# Mutating a minibinder against an SRPBCC domain protein

The target is an SRPBCC domain-containing protein from Caulobacteraceae.

Target sequence: MAFRVEYRIGIKATSDAIWEVLSDLEFWGTWNPIHPKASGKIGIGQPLALRETIPGLPERDFNATVVEWVPRQQLIWAEKRGFMSRSVRYFEIEELDPGSCIFAIGEIFEGALGEVEGKRTKRVRKAAFEQLAEALRAKVEA

Starting binder sequence: DSAVRRFFRRRRRRRRRHRRKVRRILRRLRKRGASPAAIDAVIDVIFEYLYNASDDDDDDFDEYLDELEDEVENQ

The predicted pose of the binder on its target:
Amino acid sequence: MAFRVEYRIGIKATSDAIWEVLSDLEFWGTWNPIHPKASGKIGIGQPLALRETIPGLPERDFNATVVEWVPRQQLIWAEKRGFMSRSVRYFEIEELDPGSCIFAIGEIFEGALGEVEGKRTKRVRKAAFEQLAEALRAKVEA
Amino acid sequence: DSAVRRFFRRRRRRRRRHRRKVRRILRRLRKRGASPAAIDAVIDVIFEYLYNASDDDDDDFDEYLDELEDEVENQ
């Protein structure tokens, strides 16, 4: 397996409530501190357009392709970042009981240069994932 | 890619297993008369475990749930 960064958090909300916020890409800018702009259709093979703002890293716009999605459980996209550099971003919702879920956000870095970038930036990316997860929790638990 | 697909398939199986274990624990607590507040407190304990076990290189959650279940059964 390549290099991976992940953050997990408990959210006291239904998987439906979490998914409604997560899957509405157009409104990510109202709550999502990592992706102030997002657009596209969630469907296998569909392109997404995203803006990424992670403290400590340059702001960037990128395109991704949806690799897999399962309503109320999973959204996965892939990004070709550059020469020998690819990544897979995932969002997962694990419902333990009605109204109680574990939310995970993570990214897998592949390719020789991708893995180096992931390892070098692990700390700031994990902190960014924490901010996203906490913001999502605050939005759905309110 | 098939390696990434296998990774997510294993994670989905693991999530189903976690859900079954937690539901079994909570069902037993409810059967013994645990209040909704007590159930919420147990869920909070599980969430605190996950928060404190933030090492994403090692997943001991299955073991933790087994130990919690044993503790509930020995009441």
């Amino acid at each position: 397996m390549a290099f991976r960064v992940e953050y997990r958090i408990g959210i006291k909300a239904t998987s439906d409530a979490i998914w409604e916020v997560l899957s509405d890409l157009e409104f990510w800018g109202t709550w999502n501190p990592i992706h102030p702009k997002a657009s596209g259709k969630i469907g296998i093979g569909q392109p997404l357009a995203l803006r990424e703002t992670i403290p400590g890293l340059p702001e960037r716009d990128f395109n991704a392709t949806v690799v897999e999605w399962v309503p109320r459980q999973q959204l996965i996209w892939a990004e070709k970042r550059g020469f020998m550099s690819r990544s897979v971003r995932y969002f997962e919702i694990e419902e333990l009981d009605p109204g109680s879920c574990i939310f995970a956000i993570g990214e897998i870095f592949e390719g020789a240069l991708g893995e180096v970038e992931g390892k070098r930036t692990k700390r700031v990316r994990k902190a960014a994932f924490e901010q996203l997860a906490e913001a999502l929790r605050a939005k759905v638990e309110a | 890619d098939s390696a990434v697909r296998r990774f997510f398939r294993r994670r989905r199986r693991r999530r189903r297993r976690h859900r079954r274990k937690v539901r079994r624990i909570l069902r037993r607590l409810r059967k013994r008369g645990a209040s909704p507040a007590a159930i919420d407190a147990v869920i909070d304990v599980i969430f605190e475990y996950l928060y404190n076990a933030s090492d994403d290189d090692d997943d001991d959650f299955d073991e933790y749930l087994d130990e919690l279940e044993d503790e509930v059964e020995n009441q």

Every structure and binding outcome described here is predicted by computation rather than measured.

## I43P

The binder's I43, in helix 2, packs against the target's S100. Would I43P be predicted to help or hurt the interaction?

Result: Help. P43 keeps the S100 contact, and the binder's I46 now reaches the target's L96. Proline tends to bend a helix, which may bring the neighbouring side chains into a better fit. This candidate becomes the working design.

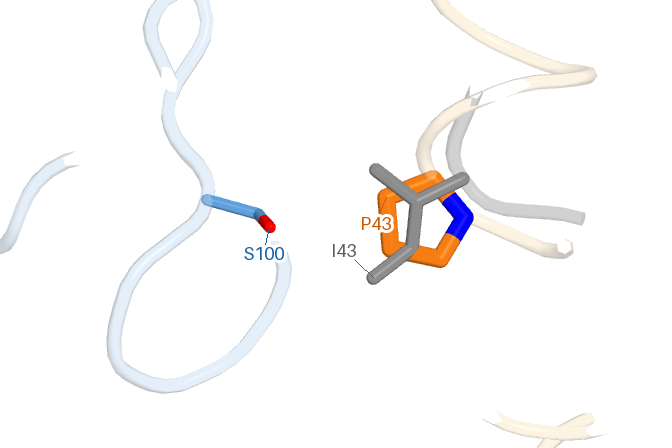
I43P beside the target's S100, with the old side chain gray, the new one orange and target residues blue. Only one of the repeated predictions is pictured each time, with dashes for its possible hydrogen bonds; the description keeps to bonds found in a majority of the models.

## L50A

L50, in the binder's helix 2, rests on the target's I102. Does L50A make this a weaker binder in the prediction?

Result: Yes, weaker. A50 still touches I102, and the binder's Y51 picks up the target's Y7. Alanine probably buries less of this hydrophobic strand residue than leucine does. L50 stays.

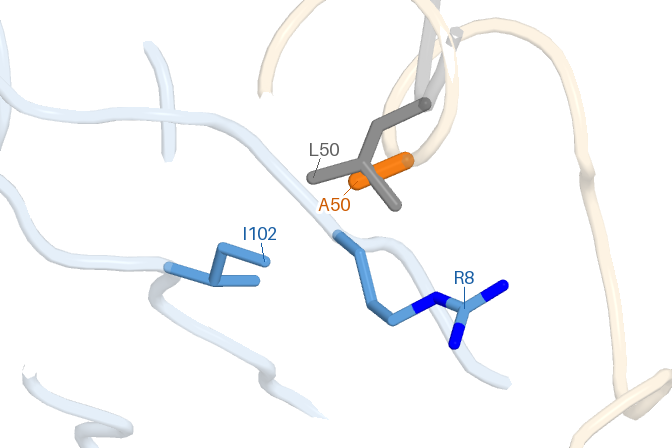
L50A with the target's R8 and I102.

## F7W/R19V/F47W

In the binder's helix 1, F7 packs on the target's R4, Y90 and I108, while R19 grazes E95 and L96. F47, in helix 2, lies against the target's G10, I11, K12, L96, S100 and C101. In the computational model, does F7W/R19V/F47W tighten or loosen the complex?

Result: It loosens it greatly, leaving no reliable binding pose. The larger rings may not fit where phenylalanine does, but no single mutation can be blamed. The candidate is discarded.

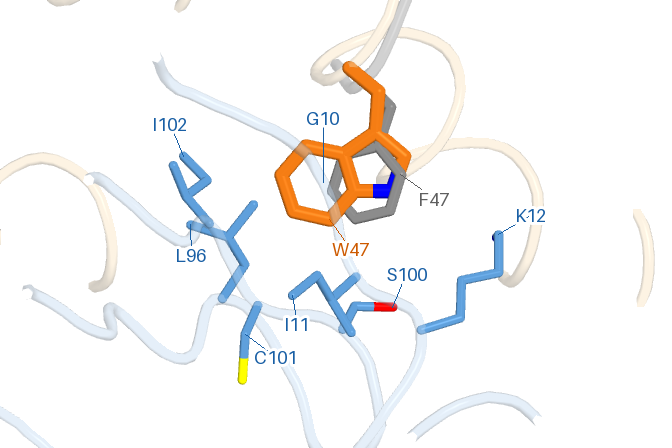
F47W with the target's G10, I11, K12, L96, S100, C101 and I102.

## D1E/L50A/L65V

The binder's D1 sits near the target's like-charged E110, L50 touches I102, and L65 in helix 3 has no lasting target contact. Any predicted binding penalty from D1E/L50A/L65V?

Result: Yes, a penalty. Neither E1 nor V65 engages the target, whose I102 now meets both A50 and F47. L50A is unfavorable alone and could account for the decline. The working design is unchanged.

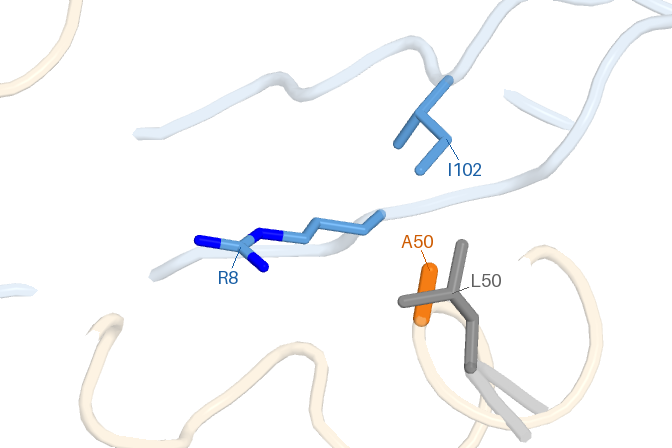
L50A with the target's R8 and I102.

## A3P/R15Q/F61L

In the binder's helix 1, A3 makes no steady contact, while R15 forms a salt bridge with the target's E92 and packs on E94. F61, in helix 3, touches the target's I102. Does A3P/R15Q/F61L leave predicted binding intact?

Result: Yes, and it improves it. Q15 trades the salt bridge for a hydrogen bond to E92 and stays on E94. L61 only brushes I102, and P3 remains clear of the target. These contacts do not explain the gain, and all three mutations enter the working design together.

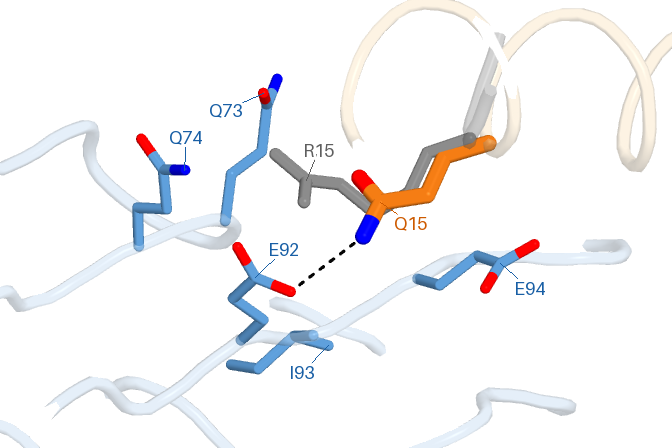
R15Q with the target's Q73, Q74, E92, I93 and E94.

## F47W/Y51R

The binder's F47 covers the target's G10, I11, K12, S100 and C101. Y51, a turn further along helix 2, has no stable contact. If you tried F47W/Y51R, what outcome would you anticipate from the model?

Result: A decline. W47 holds on to G10 alone, and R51 finds no partner. The bulkier ring seems unable to settle against the same stretch of target. Neither mutation is kept.

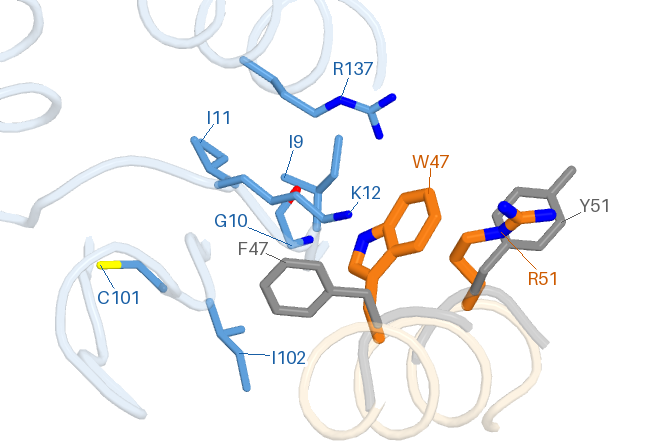
F47W/Y51R with the target's I9, G10, I11, K12, C101, I102 and R137.

## V4K/R11Q/F47T

In the binder's helix 1, V4 packs on the target's V88, and R11 forms salt bridges with E6 and E92 despite lying near R4. F47 occupies the patch around the target's G10 and C101. Would V4K/R11Q/F47T help or hurt the modelled interaction?

Result: Hurt, badly. The model cannot place the binder with confidence. A charge on a hydrophobic spot, the removal of a salt-bridging arginine and the loss of an aromatic ring are all plausible causes. The working design stands.

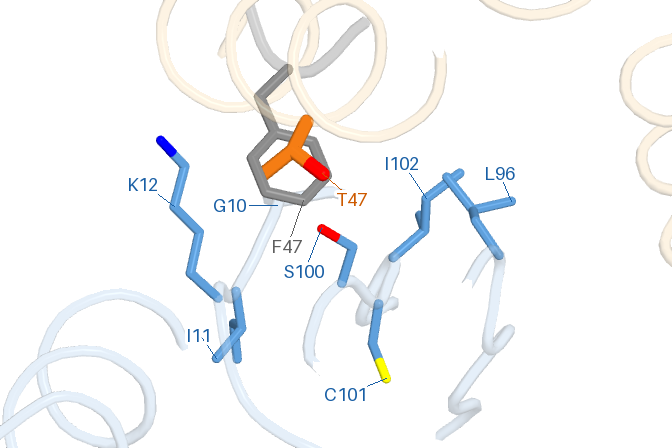
F47T with the target's G10, I11, K12, L96, S100, C101 and I102.

## S54D

S54 lies in the binder loop after helix 2 and has no persistent target contact. Is S54D expected to make this a weaker binder?

Result: No, predicted binding is about the same. D54 makes no lasting contact either, so the added charge presumably has little to act on. S54 is retained.

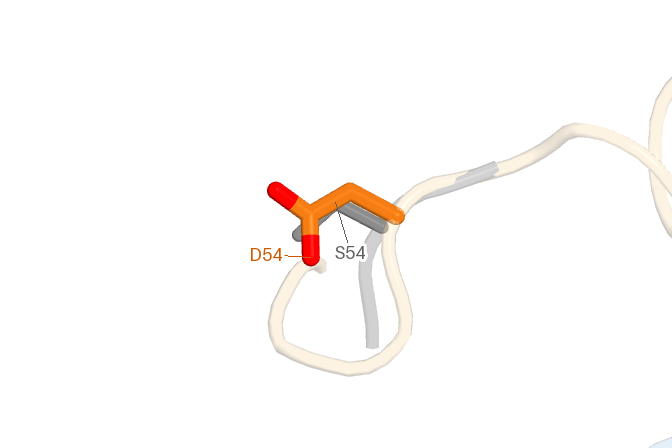
S54D, with no target residue close enough to be drawn.

## L26G/I46W/D60L

The binder's L26 (helix 1) touches the target's D97, and I46 (helix 2) packs on L96. D60 (helix 3) has no steady partner. In the computational model, does L26G/I46W/D60L tighten or loosen the complex?

Result: It loosens it considerably. None of the new residues holds a target contact. The binder's Y51 gains the target's I9 and R137, but its D40 comes near the like-charged D97. Glycine may destabilize helix 1, and tryptophan may be too large beside L96. None of this is carried forward.

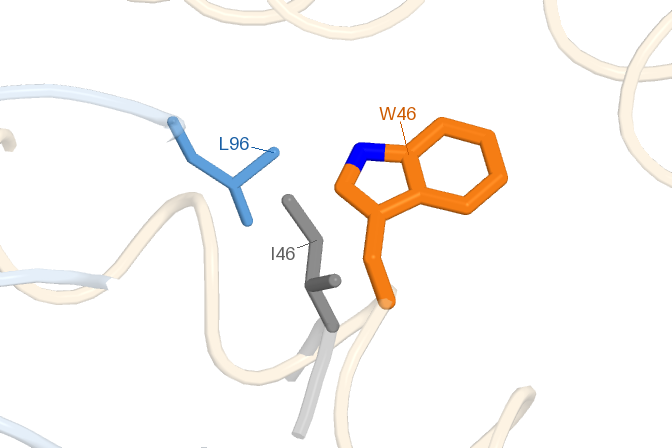
I46W with the target's L96.

## F8Y/D44F/D58S

F8, in the binder's helix 1, sits among the target's I76, V88, Y90 and I108. D44 in helix 2 pairs with the target's K12, and the loop residue D58 pairs with R4 while lying near E6. Any predicted binding penalty from F8Y/D44F/D58S?

Result: Yes, a heavy one, and no trustworthy pose emerges. The candidate adds a hydroxyl at a hydrophobic patch and removes salt-bridging aspartates, either of which could be costly. It is set aside.

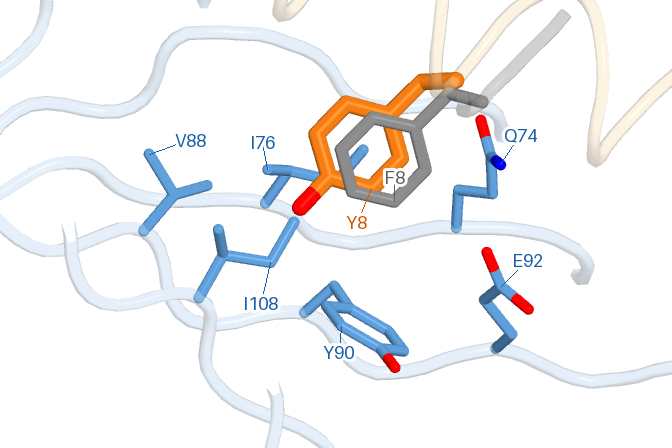
F8Y with the target's Q74, I76, V88, Y90, E92 and I108.

## H18F/F47Y/L50A

The binder's H18, in helix 1, packs against the target's E94 and hydrogen-bonds to it. F47 lies on the patch around G10, and L50 on I102. Does H18F/F47Y/L50A leave predicted binding intact?

Result: No, it severely impairs binding, and the binder's placement becomes uncertain. Phenylalanine cannot supply histidine's hydrogen bond, and tyrosine's hydroxyl may not fit at position 47. Only L50A has been shown to be unfavorable by itself. The working design stays.

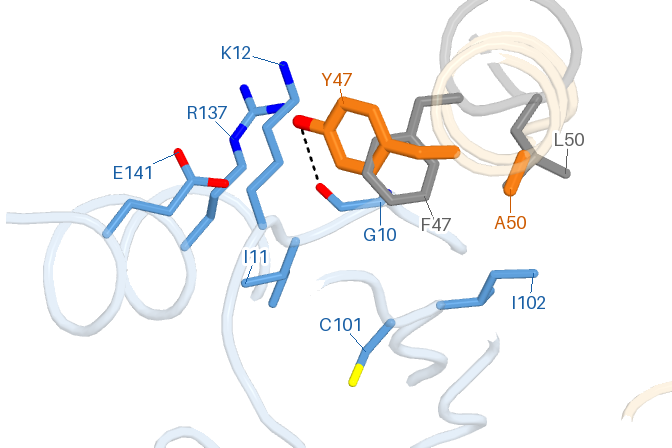
F47Y/L50A with the target's G10, I11, K12, C101, I102, R137 and E141.

## F47W

Here only the binder's F47 changes, the residue that spans the target's G10, I11, K12, S100 and C101. What outcome would you anticipate from the model for F47W alone?

Result: A steep decline. W47 packs on I9 and G10 and hydrogen-bonds to the G10 backbone, but loses the rest of the patch. The new bond apparently cannot repay the lost packing. The contacts do not explain why the drop is milder when Y51R is also present. F47 stays.

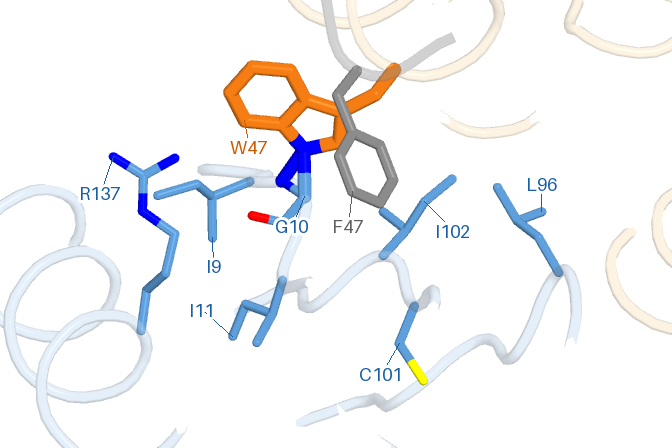
F47W with the target's I9, G10, I11, L96, C101, I102 and R137.

## Q15R/L26A

In the binder's helix 1, Q15 hydrogen-bonds to the target's E92 and packs on E94, while L26 touches D97. Would Q15R/L26A help or hurt the predicted interaction?

Result: Help. R15 restores the salt bridge to E92 and keeps E94, while A26 lets go of D97. The binder's R19 gains a hydrogen bond to the target's L96 backbone, although R14 now lies near the target's like-charged R8. Arginine plausibly suits this acidic strand, and leucine may gain little from touching an aspartate. The two effects cannot be separated, and both mutations join the working design.

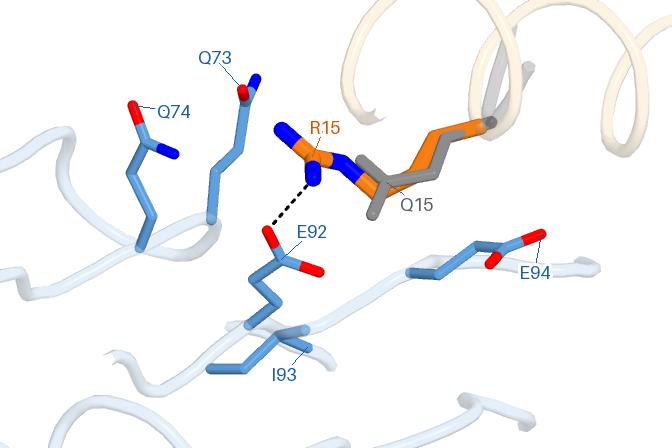
Q15R with the target's Q73, Q74, E92, I93 and E94.

## V4A/F47W/Y51R

The binder's V4 touches the target's V88, and F47 covers its usual patch along with L96. Y51 now packs on the target's I9 and hydrogen-bonds to R137. Does V4A/F47W/Y51R make this a weaker binder in the prediction?

Result: Yes, much weaker. A4 only skims V88, I108 and E110, W47 keeps just G10 and K12, and R51 faces the positive R137. The binder's R19 shifts its hydrogen bond from the target's L96 backbone to that of E95, and V22 leaves L96. Poorer packing and charge repulsion probably both contribute. The candidate is dropped.

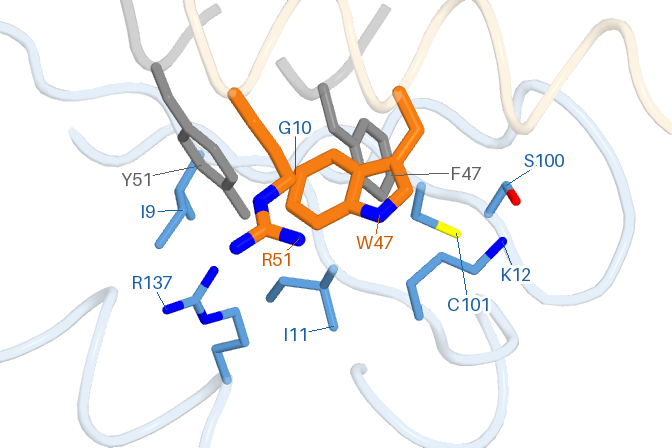
F47W/Y51R with the target's I9, G10, I11, K12, S100, C101 and R137.

## F47W

In the present working design, the binder's F47 touches the target's G10, I11, K12, L96, S100 and C101. In the computational model, does F47W on this background tighten or loosen the complex?

Result: It loosens it sharply. W47 hydrogen-bonds to the G10 backbone and packs on G10, I11 and K12, but leaves the others. The target's L96 also loses the R19 hydrogen bond and the V22 contact, and the binder's P43 moves from S100 to D97. Helix 1 picks up the target's M1 and E110, suggesting that the large ring shifts the whole binder. F47 is retained.

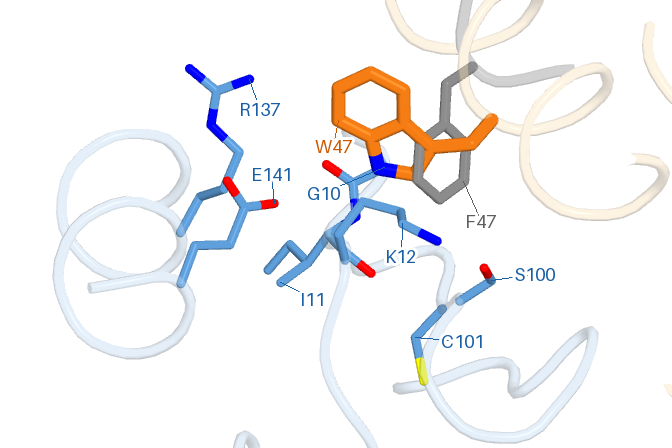
F47W with the target's G10, I11, K12, S100, C101, R137 and E141.

## R14F/P43I

The binder's R14, in helix 1, is close to the target's like-charged R8, and P43 rests on S100. Any predicted binding penalty from R14F/P43I?

Result: Yes, a large penalty. F14 scarcely reaches the target's E94. I43 still touches S100, but the target's L96 loses its I46 contact and the R19 hydrogen bond. Since I43P brings I46 onto L96, undoing it is a likely contributor, though R14F may share the cost. The working design is unchanged.

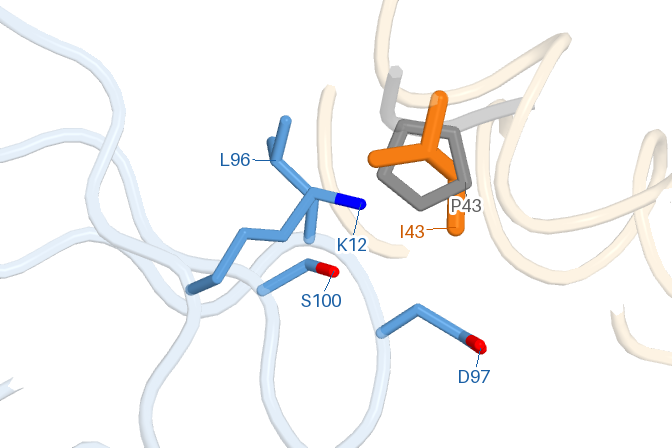
P43I with the target's K12, L96, D97 and S100.

## A26L/F47W/L50A

The binder's A26 has no steady target contact, F47 spans the patch around G10 and L96, and L50 packs on I102. Does A26L/F47W/L50A leave predicted binding intact?

Result: No, it greatly impairs binding. L26 just grazes the target's D97, and A50 stays on I102. W47 keeps G10, I11, K12 and S100 but loses L96 and C101, and the binder's R19 loses its backbone hydrogen bond. Shrinking position 50 does not appear to compensate for enlarging position 47. The candidate is not adopted.

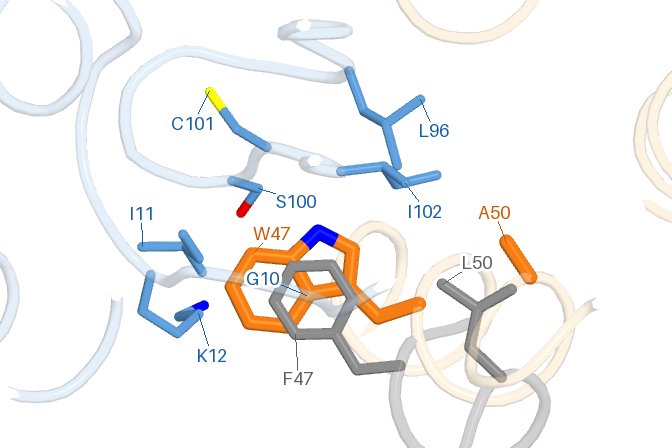
F47W/L50A with the target's G10, I11, K12, L96, S100, C101 and I102.

## R19L/D56Y/D58Y

The binder's R19 packs on the target's L96 and hydrogen-bonds to its backbone. In the loop after helix 2, D56 brushes the target's K126, and D58 forms a salt bridge with R4 while lying near E6. If you tried R19L/D56Y/D58Y, what outcome would you anticipate from the model?

Result: A large decline. L19 makes only glancing contact with E95 and L96. Y56 forms a hydrogen bond involving backbone with the target's R8, Y58 hydrogen-bonds to E92, and the binder's R14 is no longer close to R8. These gains seem not to offset the lost salt bridge and L96 hydrogen bond. The working design stands.

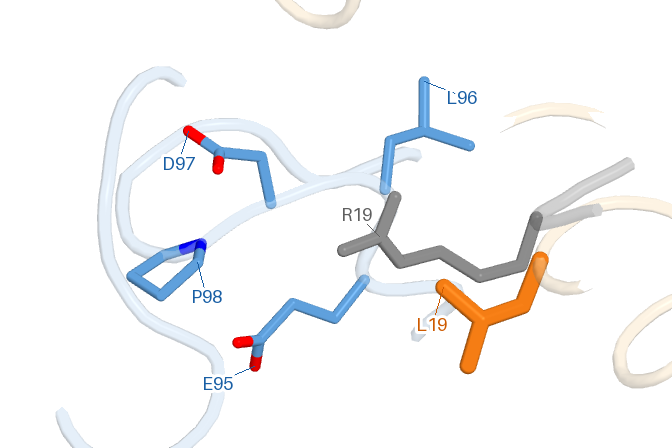
R19L with the target's E95, L96, D97 and P98.

## What the predictions favor

The best design is the one reached with Q15R/L26A. It differs from the start by A3P/L26A/I43P/F61L, has a confidently modelled interface and is predicted to bind far better.

Final binder sequence: DSPVRRFFRRRRRRRRRHRRKVRRIARRLRKRGASPAAIDAVPDVIFEYLYNASDDDDDDLDEYLDELEDEVENQ

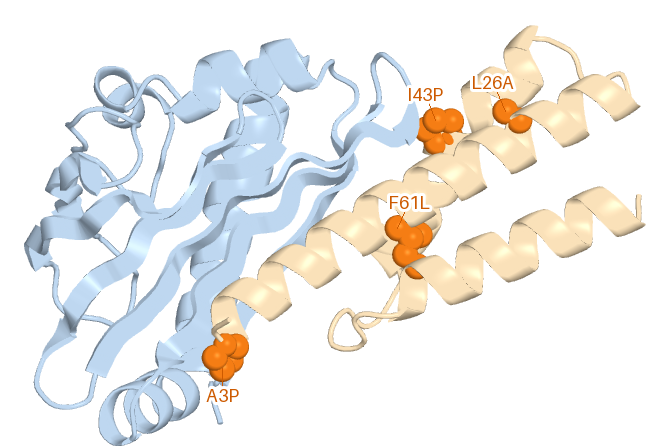
The whole final complex, with the target pale blue, the binder pale orange and side chains that differ from the start as orange spheres.

The clearest predicted preferences lie in the binder's helix 2, where single mutations isolate them. Position 47 favors phenylalanine over tryptophan against the target's G10, I11, K12, L96, S100 and C101. Position 50 favors leucine over alanine on I102. Position 43 favors proline over isoleucine beside S100, perhaps because it helps seat I46 on L96.

Support for the other positions comes from modelled contacts and combined mutations, so it is less certain. Helix 1 presents hydrophobic V4, F7 and F8 to the patch formed by the target's I76, V88, Y90 and I108. It then offers R11, R15 and H18 as charged or hydrogen-bonding partners for the acidic E6, E92 and E94, although glutamine is tolerated at 15. R19 and V22 hold the target's L96. The binder's aspartates 44, 55, 58 and 60 pair with the target's K12, K126, R4 and R8, respectively, and Y51 bridges I9 and R137.

The predictions argue against enlarging F47 or trimming L50. More tentatively, they argue against placing a positive charge opposite the target's R137, loosening the packing around its L96, or replacing the binder's salt-bridging residues with uncharged aromatic ones.